# Mutations in a nanobody against a Bacillota helix-turn-helix protein

The target was a helix-turn-helix domain-containing protein from Bacillota, possibly a single domain of it.

Target sequence: MINMDIEKEVENVNDVRTCNYNSLAMLSREEVAKLCLCHKDMVSMWIGLGMLQATKTSRGYAISQKELERFQEAYKGQDISNPVHAKEAFINMNKR

Starting nanobody, numbered sequentially along the chain: QVQLVESGGGLAQAGGSLRLSCAASGRTSSIYLSAWFRQPPGKEREFVAAGFWDDGSTYYADSVKGRFTISRDNAKNTVYLQMNSLKPEDTAVYYCAARTRDSTDPYRAFQYWGQGTQVTVSS

Computed backbone of the complex, before any changes:
């Protein structure tokens, strides 16, 4: 296995080690909205419903990239851009 | 085709109460989802509460659960936000928002917004 070589290649592109650096980067509601192709008010509703976890800061909400990945995987294949569908999806996930 | 006007804002002391109203006019019978958002000074607008009128379910941001209640009076086409146990961090411009049954907008959650009402909570 070339795991050490892969990690060394990522370190050699440390200024562009985007996979690991992006995984640590915190995202704003605007950035999440752009990635999810929706308005940031929808992101605010996901946070308010408890679907998407965020840290409240003095400048707004910060969402970890790891949390966004969990969120996208948890709701994949569901239409959560509609608030009614988002509510129903959240309820179904929480009743397990 | 729907207009929303907020009222009931003002000054309150910490621990006090206010009731906001959101009067709807126009084609109001098509409204099936209402919400309250707020914009604190210097911050982005955030979700407060939602009412889904098809099944009567309501949802709240964690910061307001147990203190705020969203409700609707269909006869008056008015949505309310009862705000109890107010805190200085509740200071914001409060906006009501609505979504109608005929909306298929995949981008915006709400198509109609009021102009906002100021709520200020002092220590």
């Amino acid at each position: 296995m070339i795991n050490m070589d892969i990690e060394k290649e990522v370190e050699n592109v440390n200024d562009v080690r985007t996979c690991n650096y992006n995984s640590l980067a915190m995202l704003s509601r605007e950035e999440v909205a752009k990635l999810c192709l929706c308005h940031k008010d929808m992101v605010s509703m996901w946070i308010g419903l408890g679907m998407l976890q965020a840290t409240k800061t003095s400048r707004g909400y910060a969402i970890s990239q790891k949390e966004l990945e969990r969120f996208q995987e948890a709701y994949k294949g569901q239409d959560i851009s509609n608030p009614v569908h988002a509510k129903e999806a959240f309820i179904n996930m929480n009743k397990r | 085709q729907v207009q929303l006007v907020e009222s009931g804002g003002g000054l309150a002391q910490a621990g006090g109460s206010l009731r906001l109203s959101c009067a709807a006019s126009g084609r109001t019978s098509s409204i099936y989802l209402s919400a309250w958002f707020r914009q604190p000074p210097g911050k982005e607008r955030e979700f407060v509460a939602a009412g889904f009128w098809d099944d009567g379910s309501t949802y709240y941001a964690d910061s307001v659960k147990g203190r705020f209640t969203i409700s609707r009076d269909n006869a008056k086409n008015t949505v309310y936000l009862q705000m109890n146990s107010l805190k200085p961090e509740d200071t914001a411009v409060y906006y009501c928002a609505a979504r109608t049954r005929d909306s298929t907008d995949p981008y915006r959650a709400f198509q109609y917004w009021g102009q906002g009402t100021q709520v200020t909570v002092s220590s």

All structures and binding effects here were computed rather than measured, and they may be mistaken.

Trial 1. With Y32L, Y59D and Y107W, predicted binding deteriorated sharply relative to the starting design, which remained the reference. In that design, Y32 in CDR1 lay against target V84, and Y59 in CDR2 against target L49 and K87. Y107 in CDR3 packed on the target's C38 and H39 loop, with a main-chain hydrogen bond to H39. The variant could not be placed reliably, and no single mutation could be blamed.

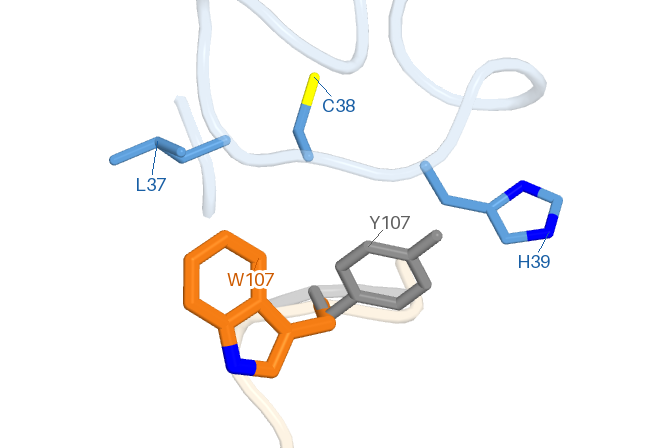
Y107W beside target L37, C38 and H39, with the old side chain gray, the new one orange and target residues blue. Dashes in these pictures mark polar contacts in a single prediction; some don't hold up in repeat predictions, and the text doesn't count them.

Trial 2. In this binder, Y59E, Y107L and A109W greatly reduced predicted binding. No dependable complex emerged. The small A109 in CDR3 had rested on target P83, where tryptophan may have lacked room, but the glutamate near target L49 and the lost ring at binder position 107 were also suspects.

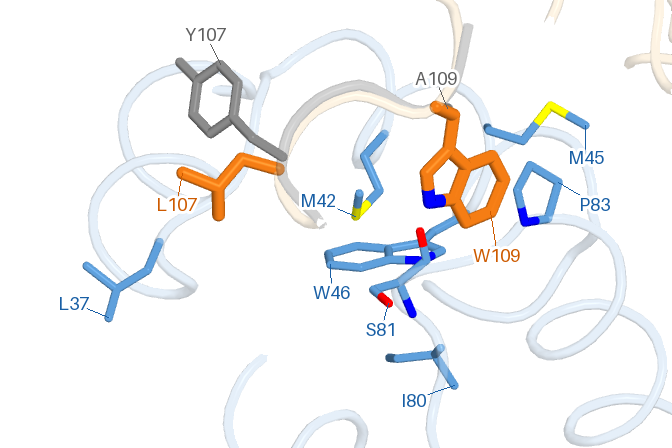
A109W and Y107L among target L37, M42, M45, W46 and P83.

Trial 3. In the R108Q variant, modelled recognition of the target was poorer. This CDR3 arginine had lain along target H39, whereas glutamine found no lasting partner. Next door, binder Y107 lost its packing and its main-chain hydrogen bond, and a new bond from framework R45 to target S44 did not compensate. The arginine probably helped seat this stretch of CDR3.

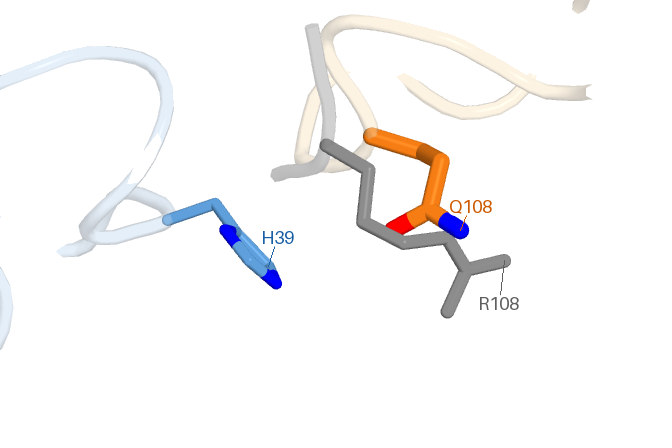
R108Q next to target H39.

Trial 4. R108G seemed, in the prediction, to hurt binding. Glycine left nothing to lay against target H39, and binder Y107, A109 and F110 let go of target H39, P83 and M45, respectively. Binder F47 and Y59 picked up hydrophobic packing elsewhere, but as with glutamine, removing the arginine appeared to loosen its neighbours.

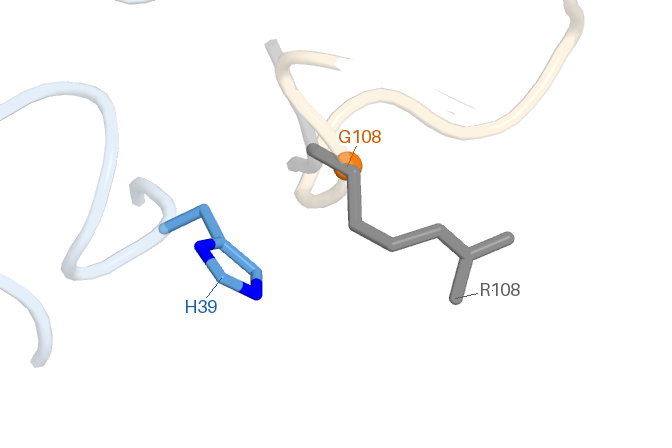
R108G next to target H39.

Trial 5. For Y107L alone, computed binding fell far below that of the reference. The tyrosine had covered target C38 and H39, and with leucine the binder had no well-defined placement. A short, branched hydrophobe was apparently a poor substitute for the broad ring, and this mutation could by itself have accounted for trial 2.

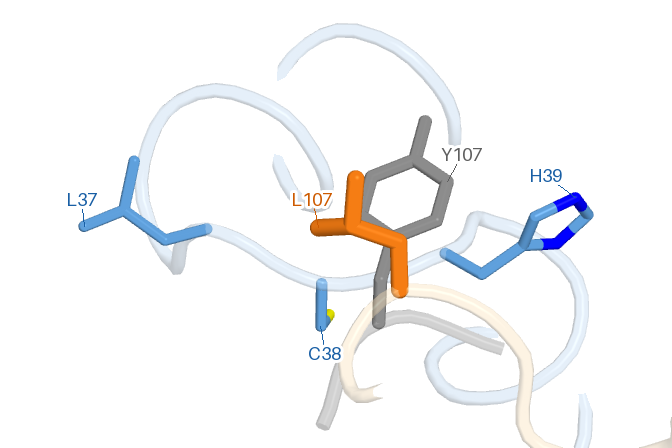
Y107L with target L37, C38 and H39.

Trial 6. Y107N was predicted to weaken binding severely. Asparagine only grazed target C38 and H39, and the main-chain hydrogen bond was gone. Since a small polar residue fared as badly as leucine, size and shape probably mattered more here than polarity alone.

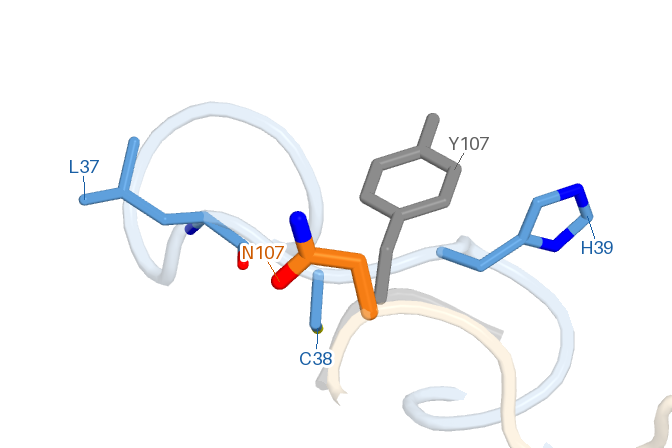
Y107N with target L37, C38 and H39.

Trial 7. With Y32L, D55L and R108E, modelled recognition was much poorer. The complex was too uncertain to read. D55L removed the CDR2 carboxylate that had paired with target K87, R108E reversed the charge beside target H39, and Y32L replaced the ring on target V84. Losing the arginine had already been costly, but the shares could not be separated.

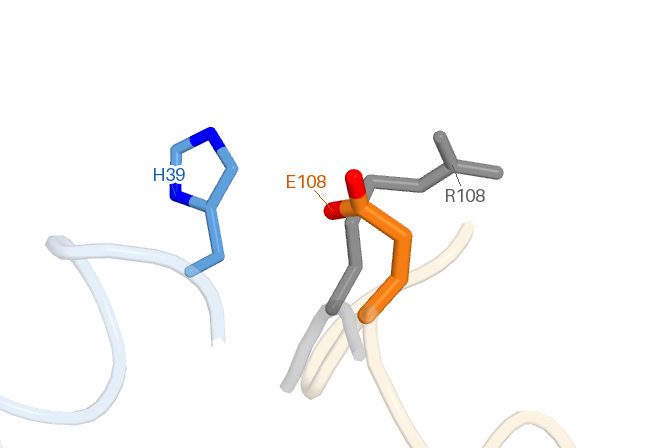
R108E next to target H39.

Trial 8. L33M, P106S and Y107M together appeared to harm predicted binding. In CDR1, M33 kept the leucine's contact with target P83, and in CDR3, S106 was as peripheral as the proline had been. Binder M107 retained the main-chain bond to target H39 but moved its packing toward target L37 and C38. The long, flexible methionine may have partly stood in for the ring, although it was not tested alone.

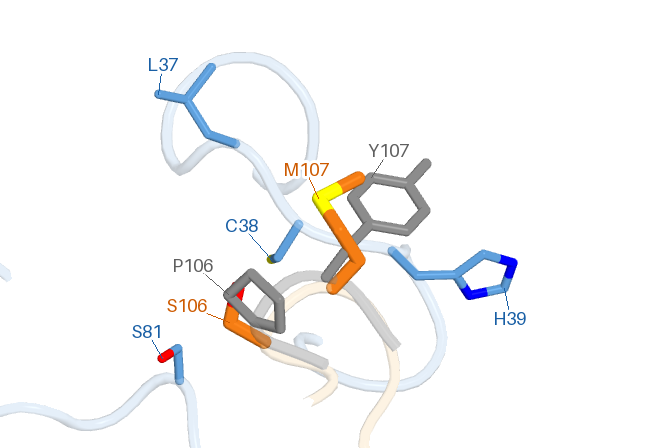
Y107M and P106S near target L37, C38, H39 and S81.

Trial 9. On introducing L33F, D55I and F110Y, predicted binding deteriorated steeply. No trustworthy binding mode remained. The mutations added bulk beside target P83, removed the binder's D55 salt bridge to target K87, and put a hydroxyl on the CDR3 ring that had packed against target M45. Any of these could have been responsible.

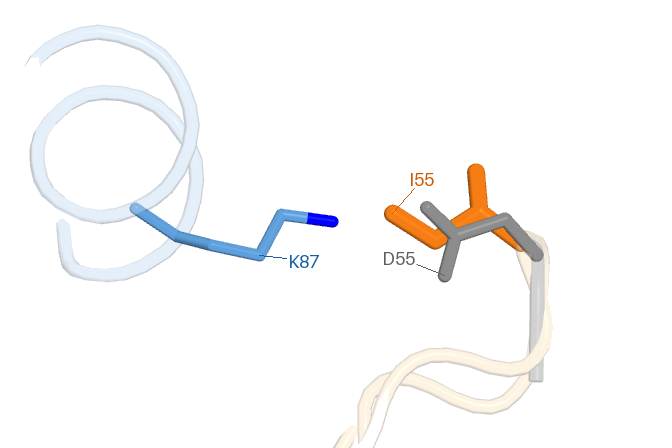
D55I near target K87, with the variant superimposed on the earlier design's pose.

Trial 10. In this binder, Y32D boosted predicted binding, and the variant became the reference. The aspartate hardly reached target V84, on which the tyrosine had packed, so direct contact did not explain the gain. Over in CDR3, Y107 acquired a hydrogen bond to the backbone of target C38. Removing the CDR1 ring may have let the binder settle differently.

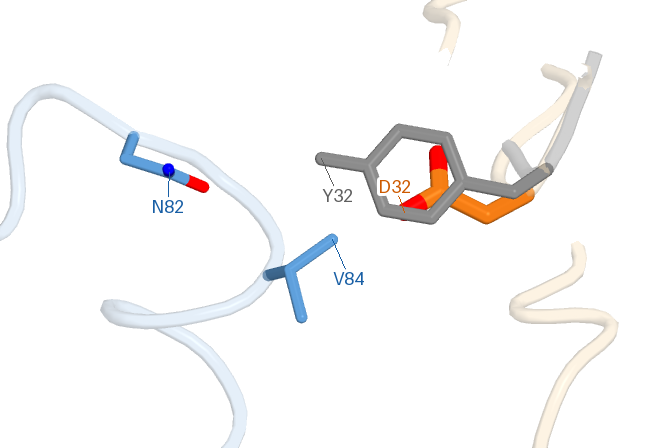
Y32D near target N82 and V84.

Trial 11. In the L33V, Y107W and F110L variant, modelled recognition was essentially intact, and the reference was kept. Binder V33 drew back from target M45 and P83, while L110 still packed on target M45. Binder W107 covered target L37 and C38 but gave up H39 and the hydrogen bond to C38. In this company a large aromatic was acceptable at 107 and an aliphatic at 110, though new packing by binder F37, R99 and A109 may have offset some cost.

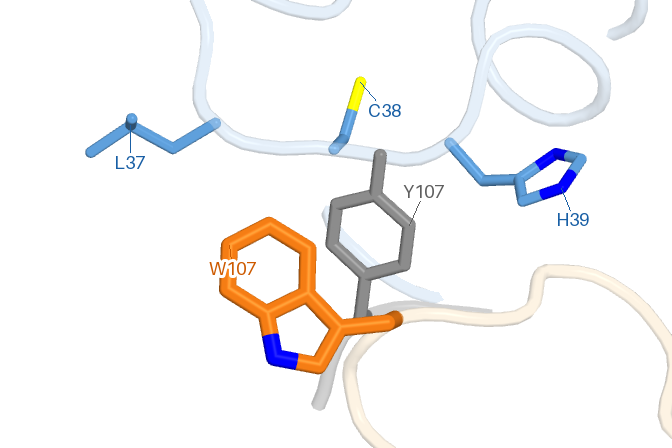
Y107W with target L37, C38 and H39.

Trial 12. D32Y, F52L and Y59F seemed to impair computed binding. F52 in CDR2 had spanned target M45, L49, P83, V84 and K87, whereas leucine reached only V84. Binder F59 preserved the tyrosine's packing, and the restored Y32 hydrogen-bonded to target N82. The shrunken contact at 52 was a likely cause, but the variant also undid the favourable mutation of trial 10.

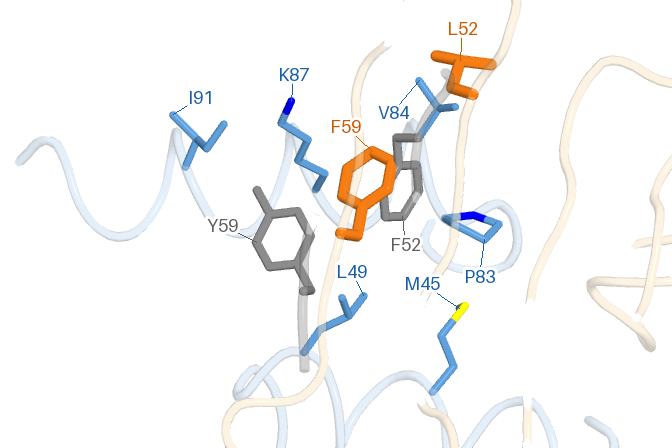
F52L and Y59F among target M45, L49, P83, V84 and K87.

Trial 13. With F52S alone, predicted binding declined relative to the reference. Serine merely brushed target K87, leaving the largely hydrophobic patch around target M45, L49, P83 and V84 without its ring. Binder Y107 also lost its bond to target C38. As leucine had suggested, this position seemed to need a large nonpolar face to bridge the target's helices.

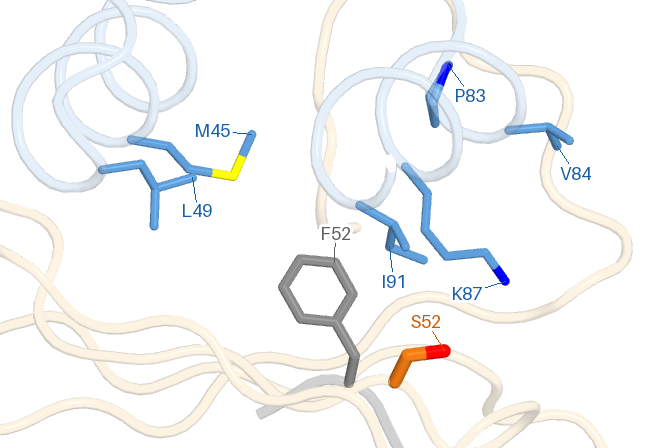
F52S facing target M45, L49, P83, V84 and K87.

Trial 14. L33T did not appreciably alter predicted binding, and it was not carried forward. Threonine gave up the leucine's packing on target M45 and P83, while binder F110 gained contact with that proline and perhaps compensated. The hydrogen bonds from binder S57 to target K87 and from binder Y107 to target C38 both disappeared, so neither looked indispensable.

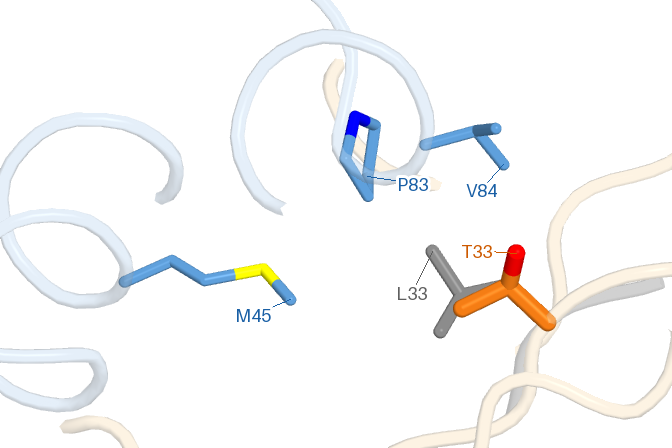
L33T near target M45, P83 and V84.

Trial 15. In the Y107F variant, computed recognition was weaker. Although only the hydroxyl was removed, the ring now just skimmed target L37 and H39, and the bond to the backbone of target C38 vanished, as did that from binder S57 to target K87. Since trials 11 and 14 had tolerated losing the C38 bond, the loss of packing was the likelier cause.

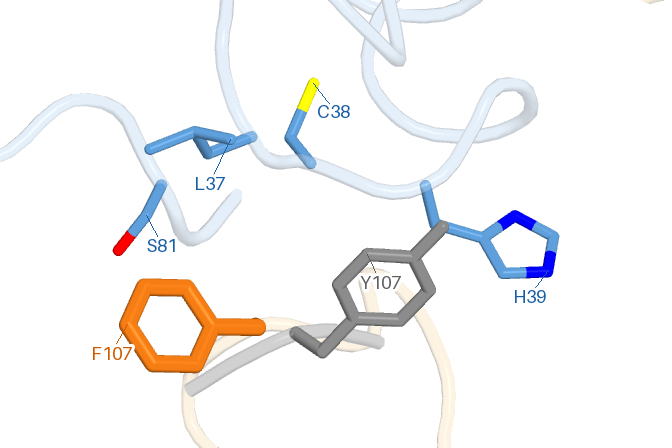
Y107F with target L37, C38, H39 and S81.

Trial 16. F110D looked very damaging to predicted binding. The phenylalanine had packed on target M45, and with aspartate no credible complex formed. A carboxylate is costly to bury against methionine, and the tolerance of leucine in trial 11 suggested that this site needed hydrophobicity more than aromaticity.

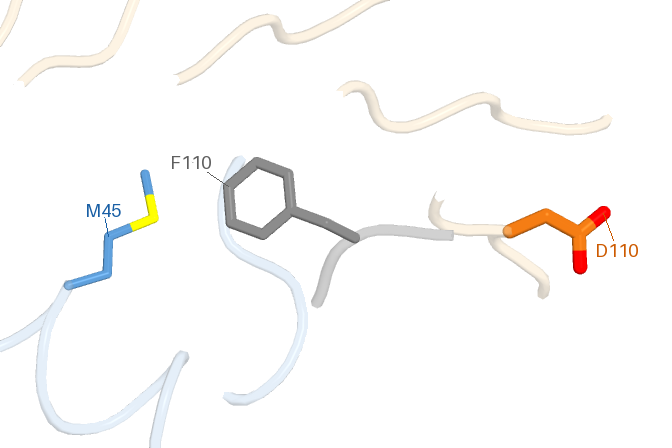
F110D near target M45, with the variant superimposed on the earlier design's pose.

Trial 17. With Y59I, predicted binding improved, and this variant, still carrying Y32D, became the reference. Isoleucine kept the contacts with target L49 and K87 and added target F90, probably fitting that nonpolar surface well. The framework adjusted too. Binder F47 traded target G48 for L49, binder R45 hydrogen-bonded to target S44, and binder R38 moved away from the like-charged target K56, though binder E44 lost its salt bridge to target K40.

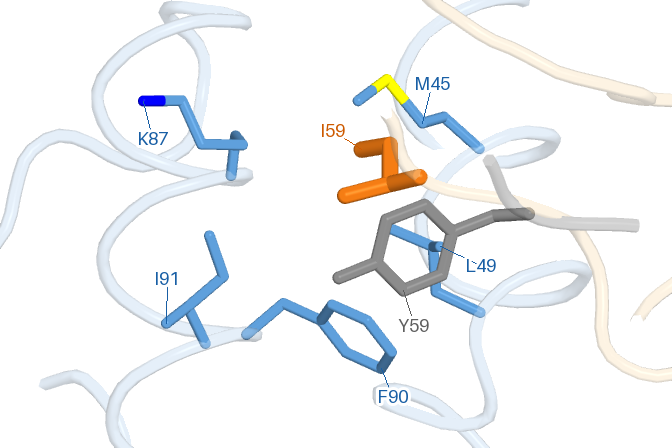
Y59I among target M45, L49, K87, F90 and I91.

Trial 18. Together, L33V, D55M and I59T cut predicted binding heavily. Binder T59 kept target L49 and hydrogen-bonded to target K87 but no longer reached target F90. Binder M55 lay against target K87 and E88 without a salt bridge, and binder V33 left target P83. The nanobody sat differently and surrendered the framework contacts gained in trial 17. Valine at 33 had been tolerated before, which cast more suspicion on the CDR2 mutations.

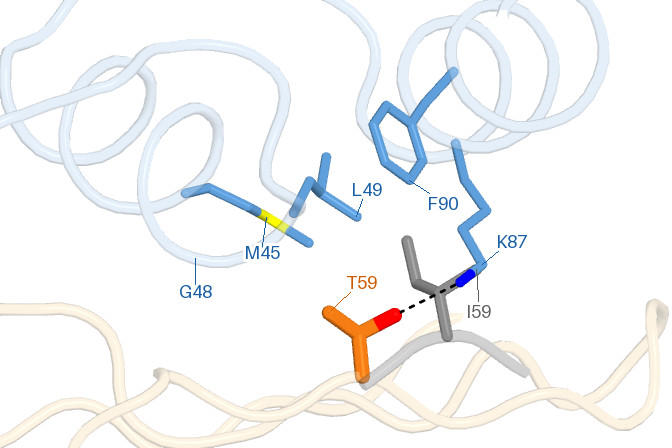
I59T among target M45, G48, L49, K87 and F90.

Trial 19. In the I59Y, R99G and A109P variant, modelled recognition was better, and it became the reference. In CDR3, G99 abandoned the arginine's hydrogen bond to target N82, while P109 extended the alanine's contact with target M42 to H39 and P83. The binder reoriented, its framework contacts largely reverted to the starting pattern, and the restored Y59 packed on target L49, K87 and F90. Glycine and proline may have reshaped CDR3, but no mutation could be credited individually.

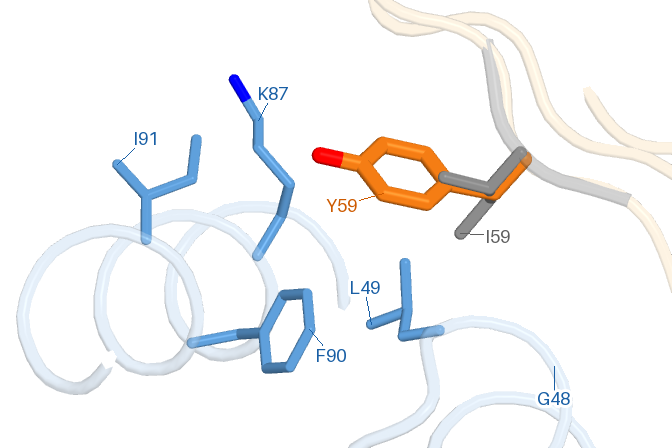
I59Y near target G48, L49, K87, F90 and I91, with the old binder superimposed on the new pose.

The best design overall was that of trial 19. It differed from the start by Y32D, R99G and A109P, had a confidently modelled interface, and was predicted to bind far better.

Final sequence: QVQLVESGGGLAQAGGSLRLSCAASGRTSSIDLSAWFRQPPGKEREFVAAGFWDDGSTYYADSVKGRFTISRDNAKNTVYLQMNSLKPEDTAVYYCAAGTRDSTDPYRPFQYWGQGTQVTVSS

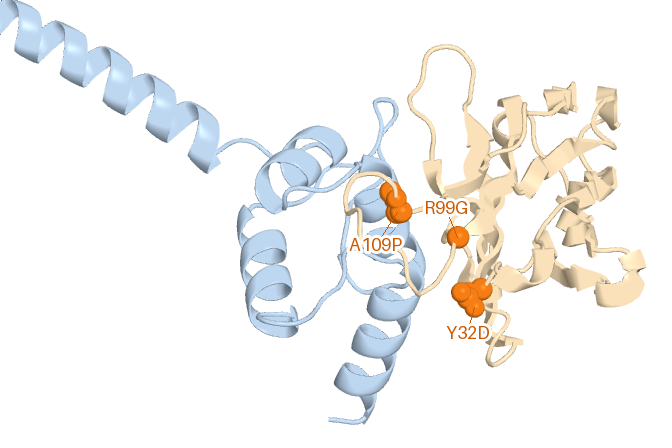
The whole final complex, with the target pale blue, the binder pale orange and side chains that differ from the start shown as orange spheres.

The predictions favoured a binder that covered the nonpolar surface around target M45, L49, P83, V84 and F90. That called for a large hydrophobe such as phenylalanine at binder position 52, a nonpolar side chain at 110, and isoleucine or tyrosine at 59. Against the target's L37 to H39 loop, they favoured tyrosine at binder position 107, with tryptophan tolerated in one combination, and arginine at 108. Aspartate was preferred to tyrosine at 32, position 33 accepted smaller residues, and G99 with P109 was favourable in the combination tested.

Polar contacts surrounded this core in the final model. Binder D54 and D55 paired with target K87, binder R101 with target E88, and the CDR3 backbone hydrogen-bonded to target N82 and H85. In the framework, E44 paired with target R29 and K40, R45 with target D41, and E46 with target K56, while F37, F47 and W113 packed on the helix running from target D41 to G48. Most of these contacts were never tested by mutation.

The predictions argued against shrinking binder F52, putting a charge at 110, replacing R108, or using leucine, asparagine or even phenylalanine at 107. Hydrophobic residues at 55 and acidic ones at 59 also looked best avoided, though they appeared only alongside other mutations.